# Antibody Fv variants against a Roadblock/LC7 domain protein

The target is a Roadblock/LC7 domain protein from Thermaceae: MSRHEELQGVVRSLRQAVPELTGAMVASTDGLSLATDLPEAEAARAAAMAATALGLGKRIAQTSALGGLEEVVVRGREGYLVVYAAGEKGVLAVTAPMGANLGLIHLEARQAASRIAQILG

The starting Fv, numbered sequentially along each chain, is: VH: QVQLVQSGAEVKKPGASVKVSCKGSGYDFKFAVLHWVRQAPGQRLEWIGEITAFRDEAKYNQKFKGRVTLTVDISASTAYMELSSLRSEDTAVYYCARLQLLDGFYVIGIWGQGTLVTVSS VL: DVVMTQSPLSLPVTPGEPASISCRSSQSVVDLFGFNLLNWYLQKPGQSPQLLIYGASNRASGVPDRFSGSGSGTDFTLKISRVEAEDVGVYYCMQSLQLPKTFGQGTKVEIK

Predicted complex (target, then binder):
């Protein structure tokens, strides 16, 4: 089974575990889309934005002495984009509507991010 | 620092094939997206195609479909472009280039030194 | 294919004077999120292309601030506020919204 197929499996499992998610994306920290349930037309931009947000979050955590970055939360009026580090090389991003269960999202997404880290090596 | 080093110049007869290599360093090659671009003497730059190393998946300019094959060898950190059924109008400098993520944009930003391919009868 | 048209194709300039290069695309190069996927490259004599401007207006690392890009949709401009001898070469615009990615004809900037 290819690494791409393994990552697609992680995306599917996460969407099943948290049905209220509206999208999920795995990217490299260089911004390459590796696996997603988003349409191809949206995937590249979403990966670029997620990787950029994570990189900035890491820099902020370092310069502000917050410790290692756990996640970046972008809360808009209509929902959330949440970005997780998946090891040194991966990025997991999810979208959810306003009112979503963030506790469940963090729980399941952190587990997914750990699996992604293992797959990416 | 990121570098792309290409194979040396080649002289070919019409009808032959050429395979140009592009060895990358300074980055994790499995996340690379390599582009190939050529420039015939006195002509504009012409995009040939791209290959996503993680998926071993290529996309081609339709102009070259059927004559060009892009491949990667991740263990050797090397991408290859093979062009078959060469014609005199294929005489050009062939560049490989790496996709970068810059401030949320995907940009072809790092170029190899170029490989001159001369097709003469 | 998206056709990229540059003007002028040849631009002799006096050092210290401004230069302006136009690039027009046959179709909009704006993505779904409103970003212009238009880049500018400089190819100095005997060298590989080097990135100058990305996203229509953002300078690449190490590019002097005398270079600026502007425009949106189908009409784009690269300006050099004061041309220096090191700016000699061929300037290309490139769209990356649609495949195949396509370049303009190039504008050869020379010192006169």
């Amino acid at each position: 089974m290819s690494r791409h197929e393994e990552l697609q499996g992680v995306v599917r499992s996460l969407r099943q575990a948290v049905p209220e998610l509206t999208g999920a994306m795995v990217a490299s920290t260089d911004g390459l889309s590796l696996a997603t349930d988003l349409p191809e037309a949206e995937a590249a931009r979403a990966a670029a934005m997620a990787a950029t947000a994570l990189g900035l979050g890491k820099r902020i955590a370092q310069t502000s002495a917050l410790g290692g970055l756990e996640e970046v939360v972008v809360r808009g009026r209509e929902g959330y984009l949440v970005v997780y580090a998946a090891g040194e090389k991966g990025v997991l991003a999810v979208t959810a509507p306003m009112g979503a269960n963030l506790g469940l999202i963090h729980l399941e997404a952190r587990q997914a991010a750990s699996r992604i880290a293992q797959i990416l090596g | 620092q990121v570098q792309l080093v290409q194979s040396g110049a080649e002289v070919k007869k019409p009808g032959a094939s050429v395979k140009v290599s592009c060895k990358g360093s300074g980055y994790d090659f499995k996340f690379a997206v390599l582009h190939w671009v050529r420039q015939a003497p006195g002509q504009r730059l012409e995009w040939i195609g791209e290959i996503t190393a993680f998926r071993d998946e290529a996309k081609y300019n339709q102009k070259f479909k059927g004559r060009v094959t892009l491949t990667v060898d991740i263990s050797a950190s090397t991408a290859y472009m093979e062009l078959s059924s060469l014609r005199s109008e294929d005489t050009a400098v062939y560049y490989c280039a790496r996709l970068q993520l810059l401030d949320g944009f995907y940009v072809i930003g790092i170029w190899g030194q170029g490989t001159l391919v001369t097709v003469s009868s | 294919d998206v056709v990229m048209t540059q003007s002028p194709l040849s631009l002799p300039v006096t050092p210290g004077e401004p230069a302006s290069i136009s690039c027009r695309s046959s179709q909009s190069v704006v993505d779904l999120f409103g970003f212009n996927l238009l880049n500018w490259y400089l190819q100095k004599p005997g060298q590989s292309p080097q990135l100058l401007i990305y996203g229509a207006s953002n300078r690449a690392s190490g590019v002097p601030d005398r270079f600026s890009g502007s425009g949106s949709g189908t009409d784009f401009t690269l300006k050099i506020s004061r041309v220096e001898a090191e700016d000699v070469g061929v300037y290309y615009c490139m769209q990356s919204l649609q495949l195949p990615k396509t370049f303009g004809q190039g504008t050869k900037v020379e010192i006169k």

All structures and binding effects here are computational predictions, not experimental measurements.

## Heavy-chain Gly104 to Phe

Changing heavy-chain Gly104 to Phe is predicted to boost binding over the starting design. This CDR-H3 glycine offers only a backbone hydrogen bond to target Arg45. Phenylalanine keeps that bond and lays its ring against Met49 and Thr52 on the same target helix. Nearby, new hydrogen bonds join the backbone of heavy-chain Asp103 to target Thr52, and heavy-chain Tyr106 to the backbone of target Ala48.

The likely benefit is that the ring covers a largely nonpolar patch that glycine cannot reach. This mutant becomes the reference, the design on which the next change is made and judged.

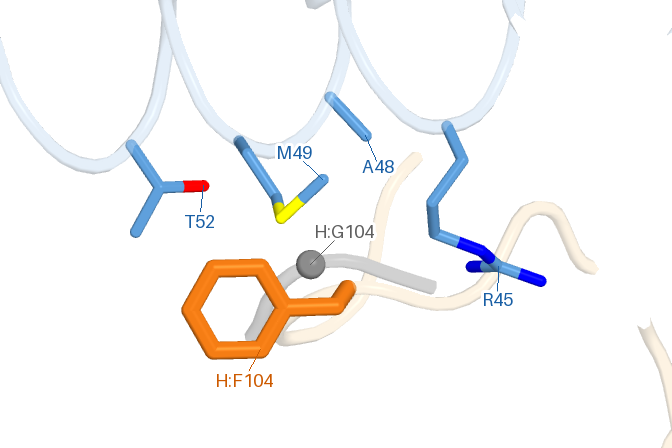
Heavy-chain Gly104 to Phe, with the old residue in gray, the new side chain in orange, and target Arg45, Ala48, Met49 and Thr52 in blue. The close-ups each come from a single predicted structure, whose polar contacts are dashed; only those that persist from model to model count as bonds in the text.

## Heavy-chain Arg55 to Phe

Predicted affinity rises when heavy-chain Arg55 becomes Phe. In the reference, this CDR-H2 arginine lies against target His4 and hydrogen-bonds to the backbone of target Ser33. Phenylalanine gives up the hydrogen bond, stays against His4 and adds contact with target Leu34, although neighboring heavy-chain Phe54 loses touch with target Arg3 and Leu7.

A surface made of histidine and leucine probably suits an aromatic ring better than a flexible, charged side chain that is costly to take out of water. Phe55 is carried forward.

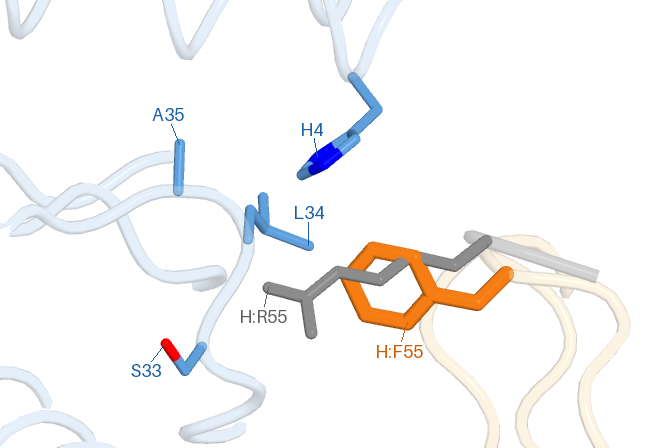
Heavy-chain Arg55 to Phe, shown with target His4, Ser33, Leu34 and Ala35.

## Heavy-chain Lys30 to Glu

The calculation favors changing heavy-chain Lys30 to Glu. The lysine, in CDR-H1, hydrogen-bonds to the backbone of target Leu120, but it also puts a positive charge close to target Arg3 and Lys89. Glutamate forms salt bridges with both. Heavy-chain Phe54 regains its contact with target Arg3, while heavy-chain Asp28 loses its salt bridge to target Lys89.

Turning repulsion into attraction appears to outweigh the interactions given up, and Glu30 joins the reference.

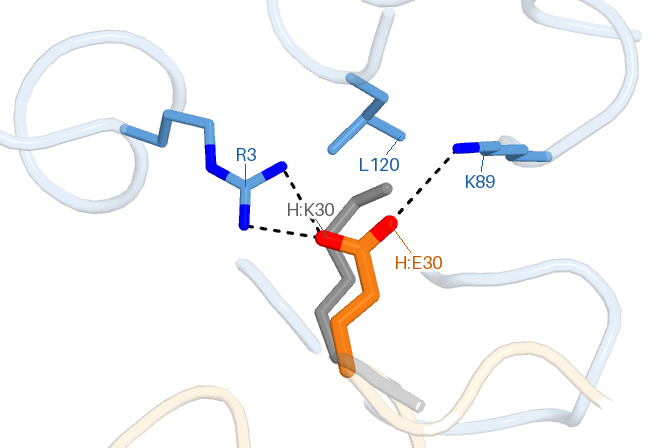
Heavy-chain Lys30 to Glu, shown with target Arg3, Lys89 and Leu120.

## Heavy-chain Phe31 to Ser

With heavy-chain Phe31 changed to Ser, the Fv is predicted to bind more weakly. This CDR-H1 ring nestles among target Ser28, Leu34, Lys89 and Leu120, and serine trades all of that for a hydrogen bond to target Asp30. The salt bridge from heavy-chain Glu30 to target Lys89 also goes.

Heavy-chain Asp28 and Phe54 pick up contacts with target Lys89 and Leu120, respectively, but these seem a poor substitute for the ring. The reference keeps Phe31.

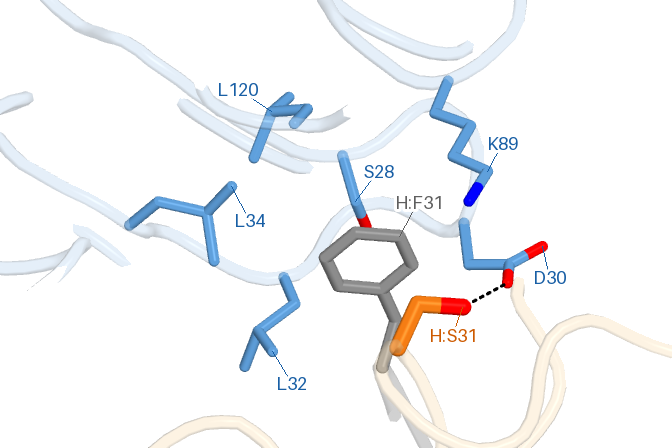
Heavy-chain Phe31 to Ser, amid target Ser28, Asp30, Leu34, Lys89 and Leu120.

## Heavy-chain Tyr106 to Leu

Replacing heavy-chain Tyr106 with Leu is expected to help binding. The CDR-H3 tyrosine rests against target Gly31, Ala44 and Ala48 and hydrogen-bonds to their backbones. Leucine retains only the contact with Gly31, and the salt bridge between heavy-chain Arg98 and target Asp30 disappears. In exchange, heavy-chain Phe54 reaches target Leu120, heavy-chain Leu101 reaches target Ala51, and light-chain Phe33 reaches target Glu42.

The local contacts do not explain the gain, though a smaller side chain may let the surrounding loops settle more comfortably. Leu106 becomes part of the reference.

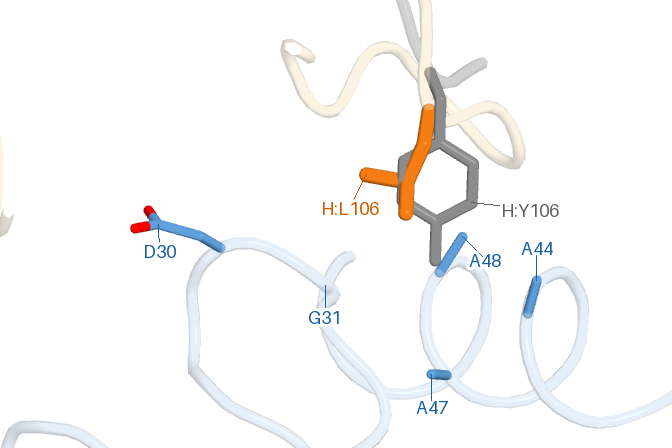
Heavy-chain Tyr106 to Leu, shown with target Asp30, Gly31, Ala44, Ala47 and Ala48.

## Heavy-chain Leu101 to Tyr

Predicted affinity falls sharply when heavy-chain Leu101 becomes Tyr. This CDR-H3 leucine fits against target Asp30, Ala48 and Ala51. Tyrosine keeps those partners, extends to target Thr52, and hydrogen-bonds to that side chain and to the backbones of Ala48 and Thr52. Elsewhere, heavy-chain Phe31 gains contact with target Leu32, and heavy-chain Leu106 comes away from target Gly31.

Nothing in this richer set of contacts accounts for so large a penalty. The ring may be too bulky for the space, or its hydroxyl costly to bury. Leu101 stays.

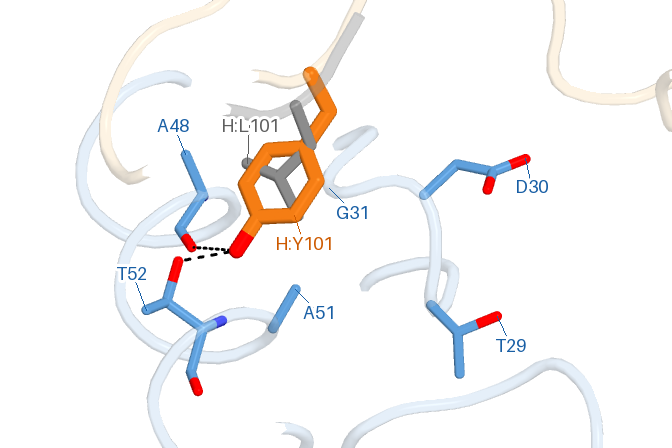
Heavy-chain Leu101 to Tyr, beside target Asp30, Ala48, Ala51 and Thr52.

## Heavy-chain Phe55 to Lys

Changing heavy-chain Phe55 to Lys is predicted to diminish binding. Lysine still lies along target His4 but no longer covers target Leu34. Heavy-chain Leu101 also loses target Ala51, while heavy-chain Arg98 recovers its salt bridge to target Asp30.

Both arginine and lysine fare worse than phenylalanine here, which suggests that this site rewards a nonpolar ring over a long cation. The reference is unchanged.

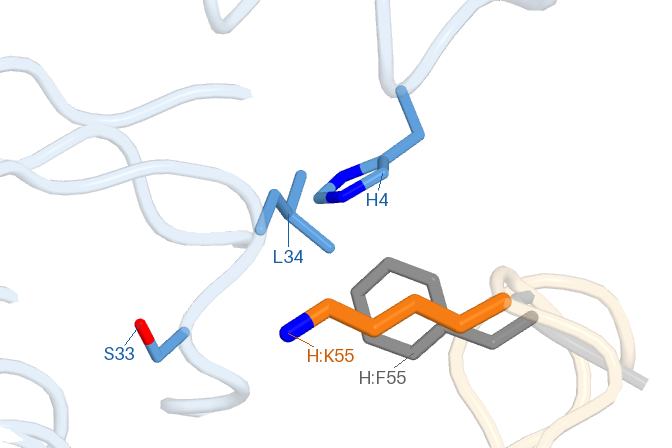
Heavy-chain Phe55 to Lys, shown with target His4, Ser33 and Leu34.

## Heavy-chain Glu30 to Trp

The heavy-chain Glu30 to Trp mutant is disfavored by the calculation. Tryptophan leans against target Arg3 and Leu120, but the salt bridges to target Arg3 and Lys89 are gone.

Since glutamate outperforms both a positive side chain and a large neutral one, complementary charge probably matters more at this position than added surface. Glu30 is retained.

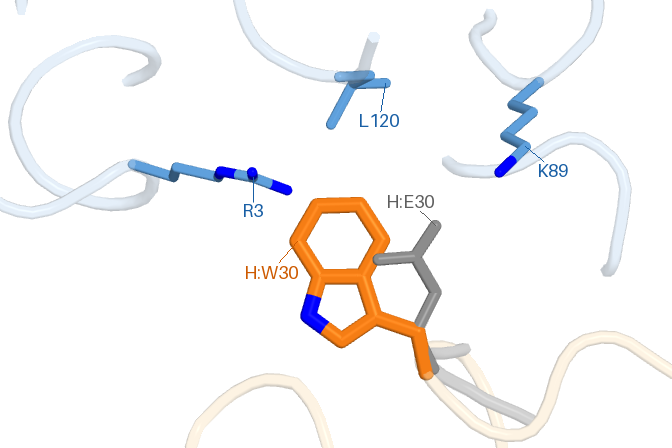
Heavy-chain Glu30 to Trp, next to target Arg3, Lys89 and Leu120.

## Heavy-chain Leu101 to Gly

Cutting heavy-chain Leu101 back to Gly is expected to hurt binding badly. Glycine only grazes target Asp30 and leaves target Ala48 and Ala51 altogether. Heavy-chain Leu106 picks up contact with that Ala48, and heavy-chain Arg98 pairs with target Asp30 again, without making up the difference.

Glycine probably leaves a gap and loosens the loop. Taken with the tyrosine mutant, this points to a site suited to a medium-sized aliphatic side chain, and the reference keeps its leucine.

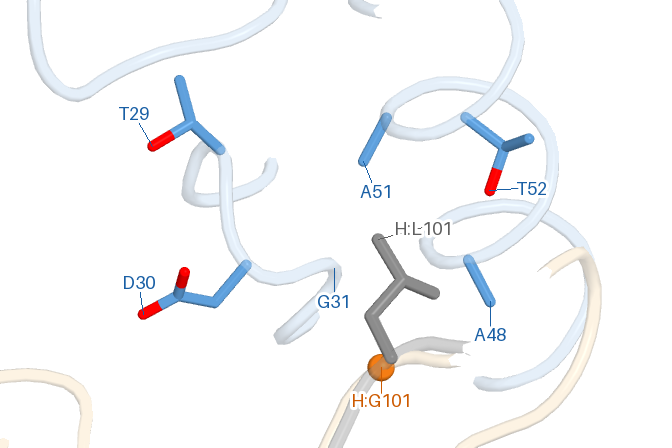
Heavy-chain Leu101 to Gly, shown with target Asp30, Ala48, Ala51 and Thr52.

## Heavy-chain Asp28 to Pro

Predicted affinity is essentially unchanged when heavy-chain Asp28 becomes Pro. In the reference, this CDR-H1 aspartate makes only glancing contact with target Asp30 and Lys89, and proline just brushes Asp30.

With heavy-chain Glu30 now partnering target Lys89, the aspartate seems to have little left to contribute. The change is not carried forward.

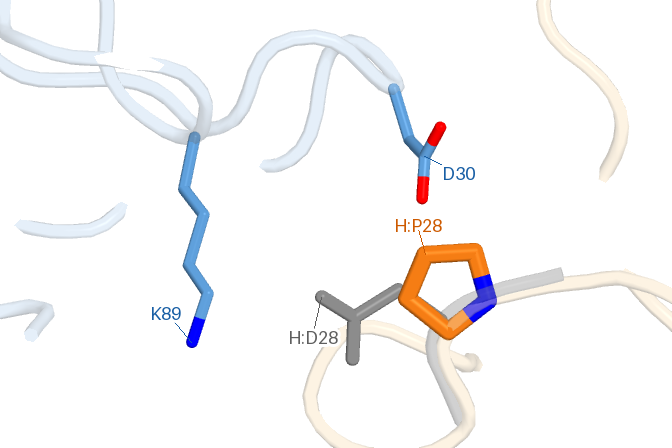
Heavy-chain Asp28 to Pro, shown with target Asp30 and Lys89.

## Heavy-chain Leu106 to Pro

The heavy-chain Leu106 to Pro mutant is predicted to bind far more weakly. Proline touches target Ala48 in place of target Gly31, and heavy-chain Leu101 loses target Ala51. Light-chain Asp31 gains close contact with target Arg45, and the bridge from heavy-chain Arg98 to target Asp30 returns.

These modest shifts hardly explain the size of the drop. Proline restricts the backbone and removes its amide hydrogen, so it may distort CDR-H3 in a way that neither leucine nor tyrosine does. Leu106 remains.

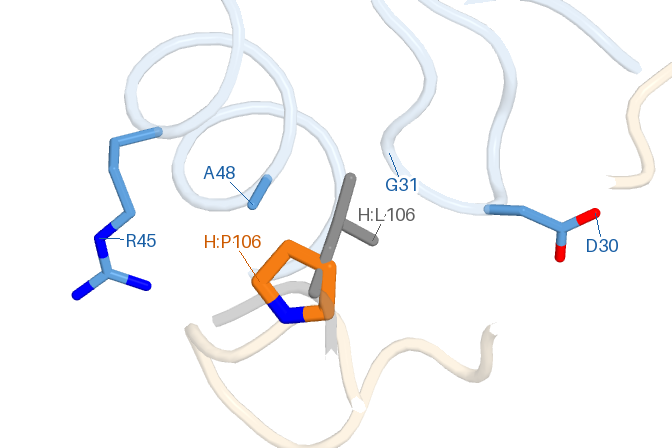
Heavy-chain Leu106 to Pro, near target Asp30, Gly31, Arg45 and Ala48.

## Heavy-chain Phe105 to Tyr

The calculation is largely indifferent to changing heavy-chain Phe105 to Tyr. Either ring at this CDR-H3 position merely skims target Arg45 and Ala48, so the added hydroxyl appears to have little to engage.

Heavy-chain Arg98 again forms its salt bridge with target Asp30, with no evident net benefit. The reference keeps Phe105.

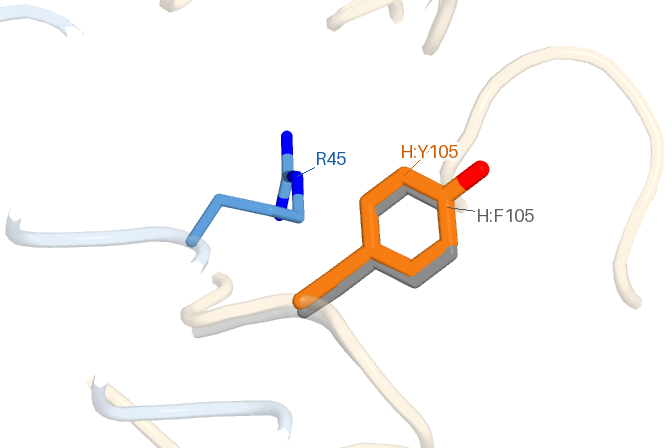
Heavy-chain Phe105 to Tyr, shown with target Arg45.

## Heavy-chain Phe31 to Tyr

Swapping heavy-chain Phe31 for Tyr leaves predicted binding about where it is. Tyrosine preserves the ring contacts with target Ser28, Leu34 and Lys89, though it loses target Leu120, and heavy-chain Glu30 no longer pairs with target Lys89.

The serine mutant loses that same salt bridge and fares worse, which suggests that the aromatic ring is the important feature here. Tyrosine is tolerated, but Phe31 stays.

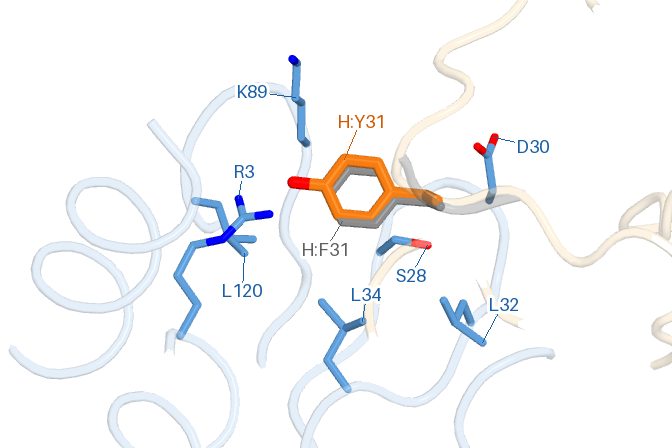
Heavy-chain Phe31 to Tyr, among target Ser28, Leu34, Lys89 and Leu120.

## Heavy-chain Phe31 to Lys

Changing heavy-chain Phe31 to Lys is predicted to diminish binding greatly. Lysine abandons target Ser28, Leu34, Lys89 and Leu120 for the adjacent target loop, where it hydrogen-bonds to Thr29 and lies against Asp30 in a salt bridge. Heavy-chain Arg98 also pairs with that aspartate, heavy-chain Val33 meets target Leu32, and heavy-chain Phe54 loses target His4.

As with serine, new polar bonds apparently cannot replace the ring. Bringing a positive charge into the neighborhood of target Lys89 may add to the cost. The reference stands.

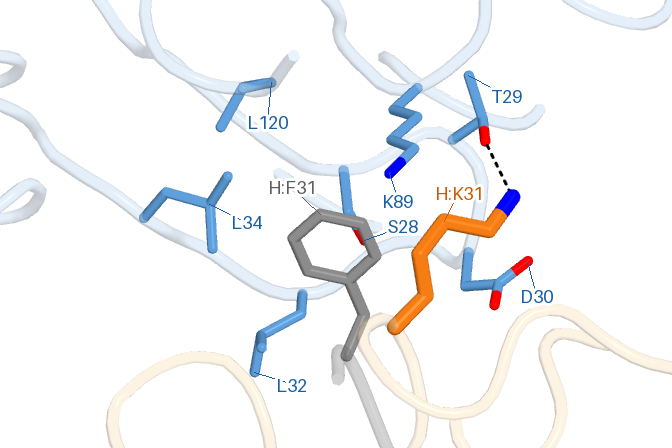
Heavy-chain Phe31 to Lys, shown with target Ser28, Thr29, Asp30, Leu34, Lys89 and Leu120.

## Heavy-chain Lys30 to Glu, Arg55 to Phe, Gly104 to Phe and Tyr106 to Leu together

The best design of the series combines these four changes. The calculation strongly favors it over the starting Fv and models its interface with confidence.

Its sequence is: VH: QVQLVQSGAEVKKPGASVKVSCKGSGYDFEFAVLHWVRQAPGQRLEWIGEITAFFDEAKYNQKFKGRVTLTVDISASTAYMELSSLRSEDTAVYYCARLQLLDFFLVIGIWGQGTLVTVSS VL: DVVMTQSPLSLPVTPGEPASISCRSSQSVVDLFGFNLLNWYLQKPGQSPQLLIYGASNRASGVPDRFSGSGSGTDFTLKISRVEAEDVGVYYCMQSLQLPKTFGQGTKVEIK

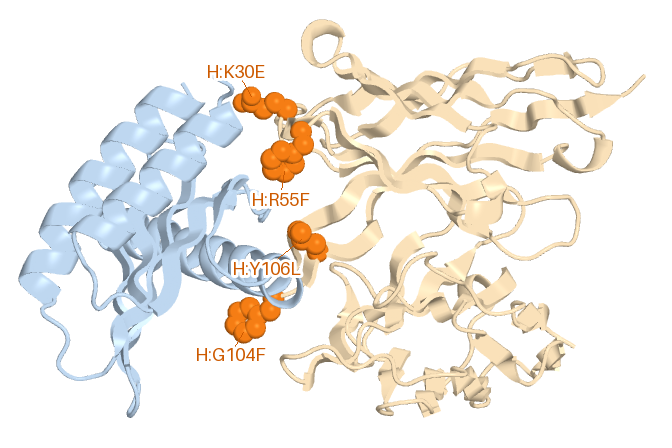
The whole final complex, with the target in pale blue, the Fv in pale orange, and the side chains that differ from the start as orange spheres.

## What this target wants from a binder

The predictions favor aromatic rings around target Leu34. Heavy-chain position 31 takes Phe or Tyr, and position 55 prefers Phe to either Arg or Lys. Heavy-chain Phe54 shares this patch, although it is never varied. Alongside it, Glu at heavy-chain position 30 complements target Arg3 and Lys89.

In CDR-H3, the calculation favors nonpolar side chains of suitable size: heavy-chain Phe104 over target Met49 and Thr52, heavy-chain Leu101 against target Asp30, Ala48 and Ala51, and heavy-chain Leu106 beside target Gly31. Light-chain Asp31, Phe33 and Phe35 surround target Arg45 with an opposite charge and aromatic surfaces, but their contribution is untested. Heavy-chain positions 28 and 105 appear peripheral, each tolerating the one change tried.

On the heavy chain, the predictions argue against positive charge at positions 30, 31 and 55, Trp at 30, Ser at 31, Gly or Tyr at 101, and Pro at 106. They also favor keeping a well-fitted nonpolar side chain at positions 31 and 101 over trading it for extra hydrogen bonds or a salt bridge.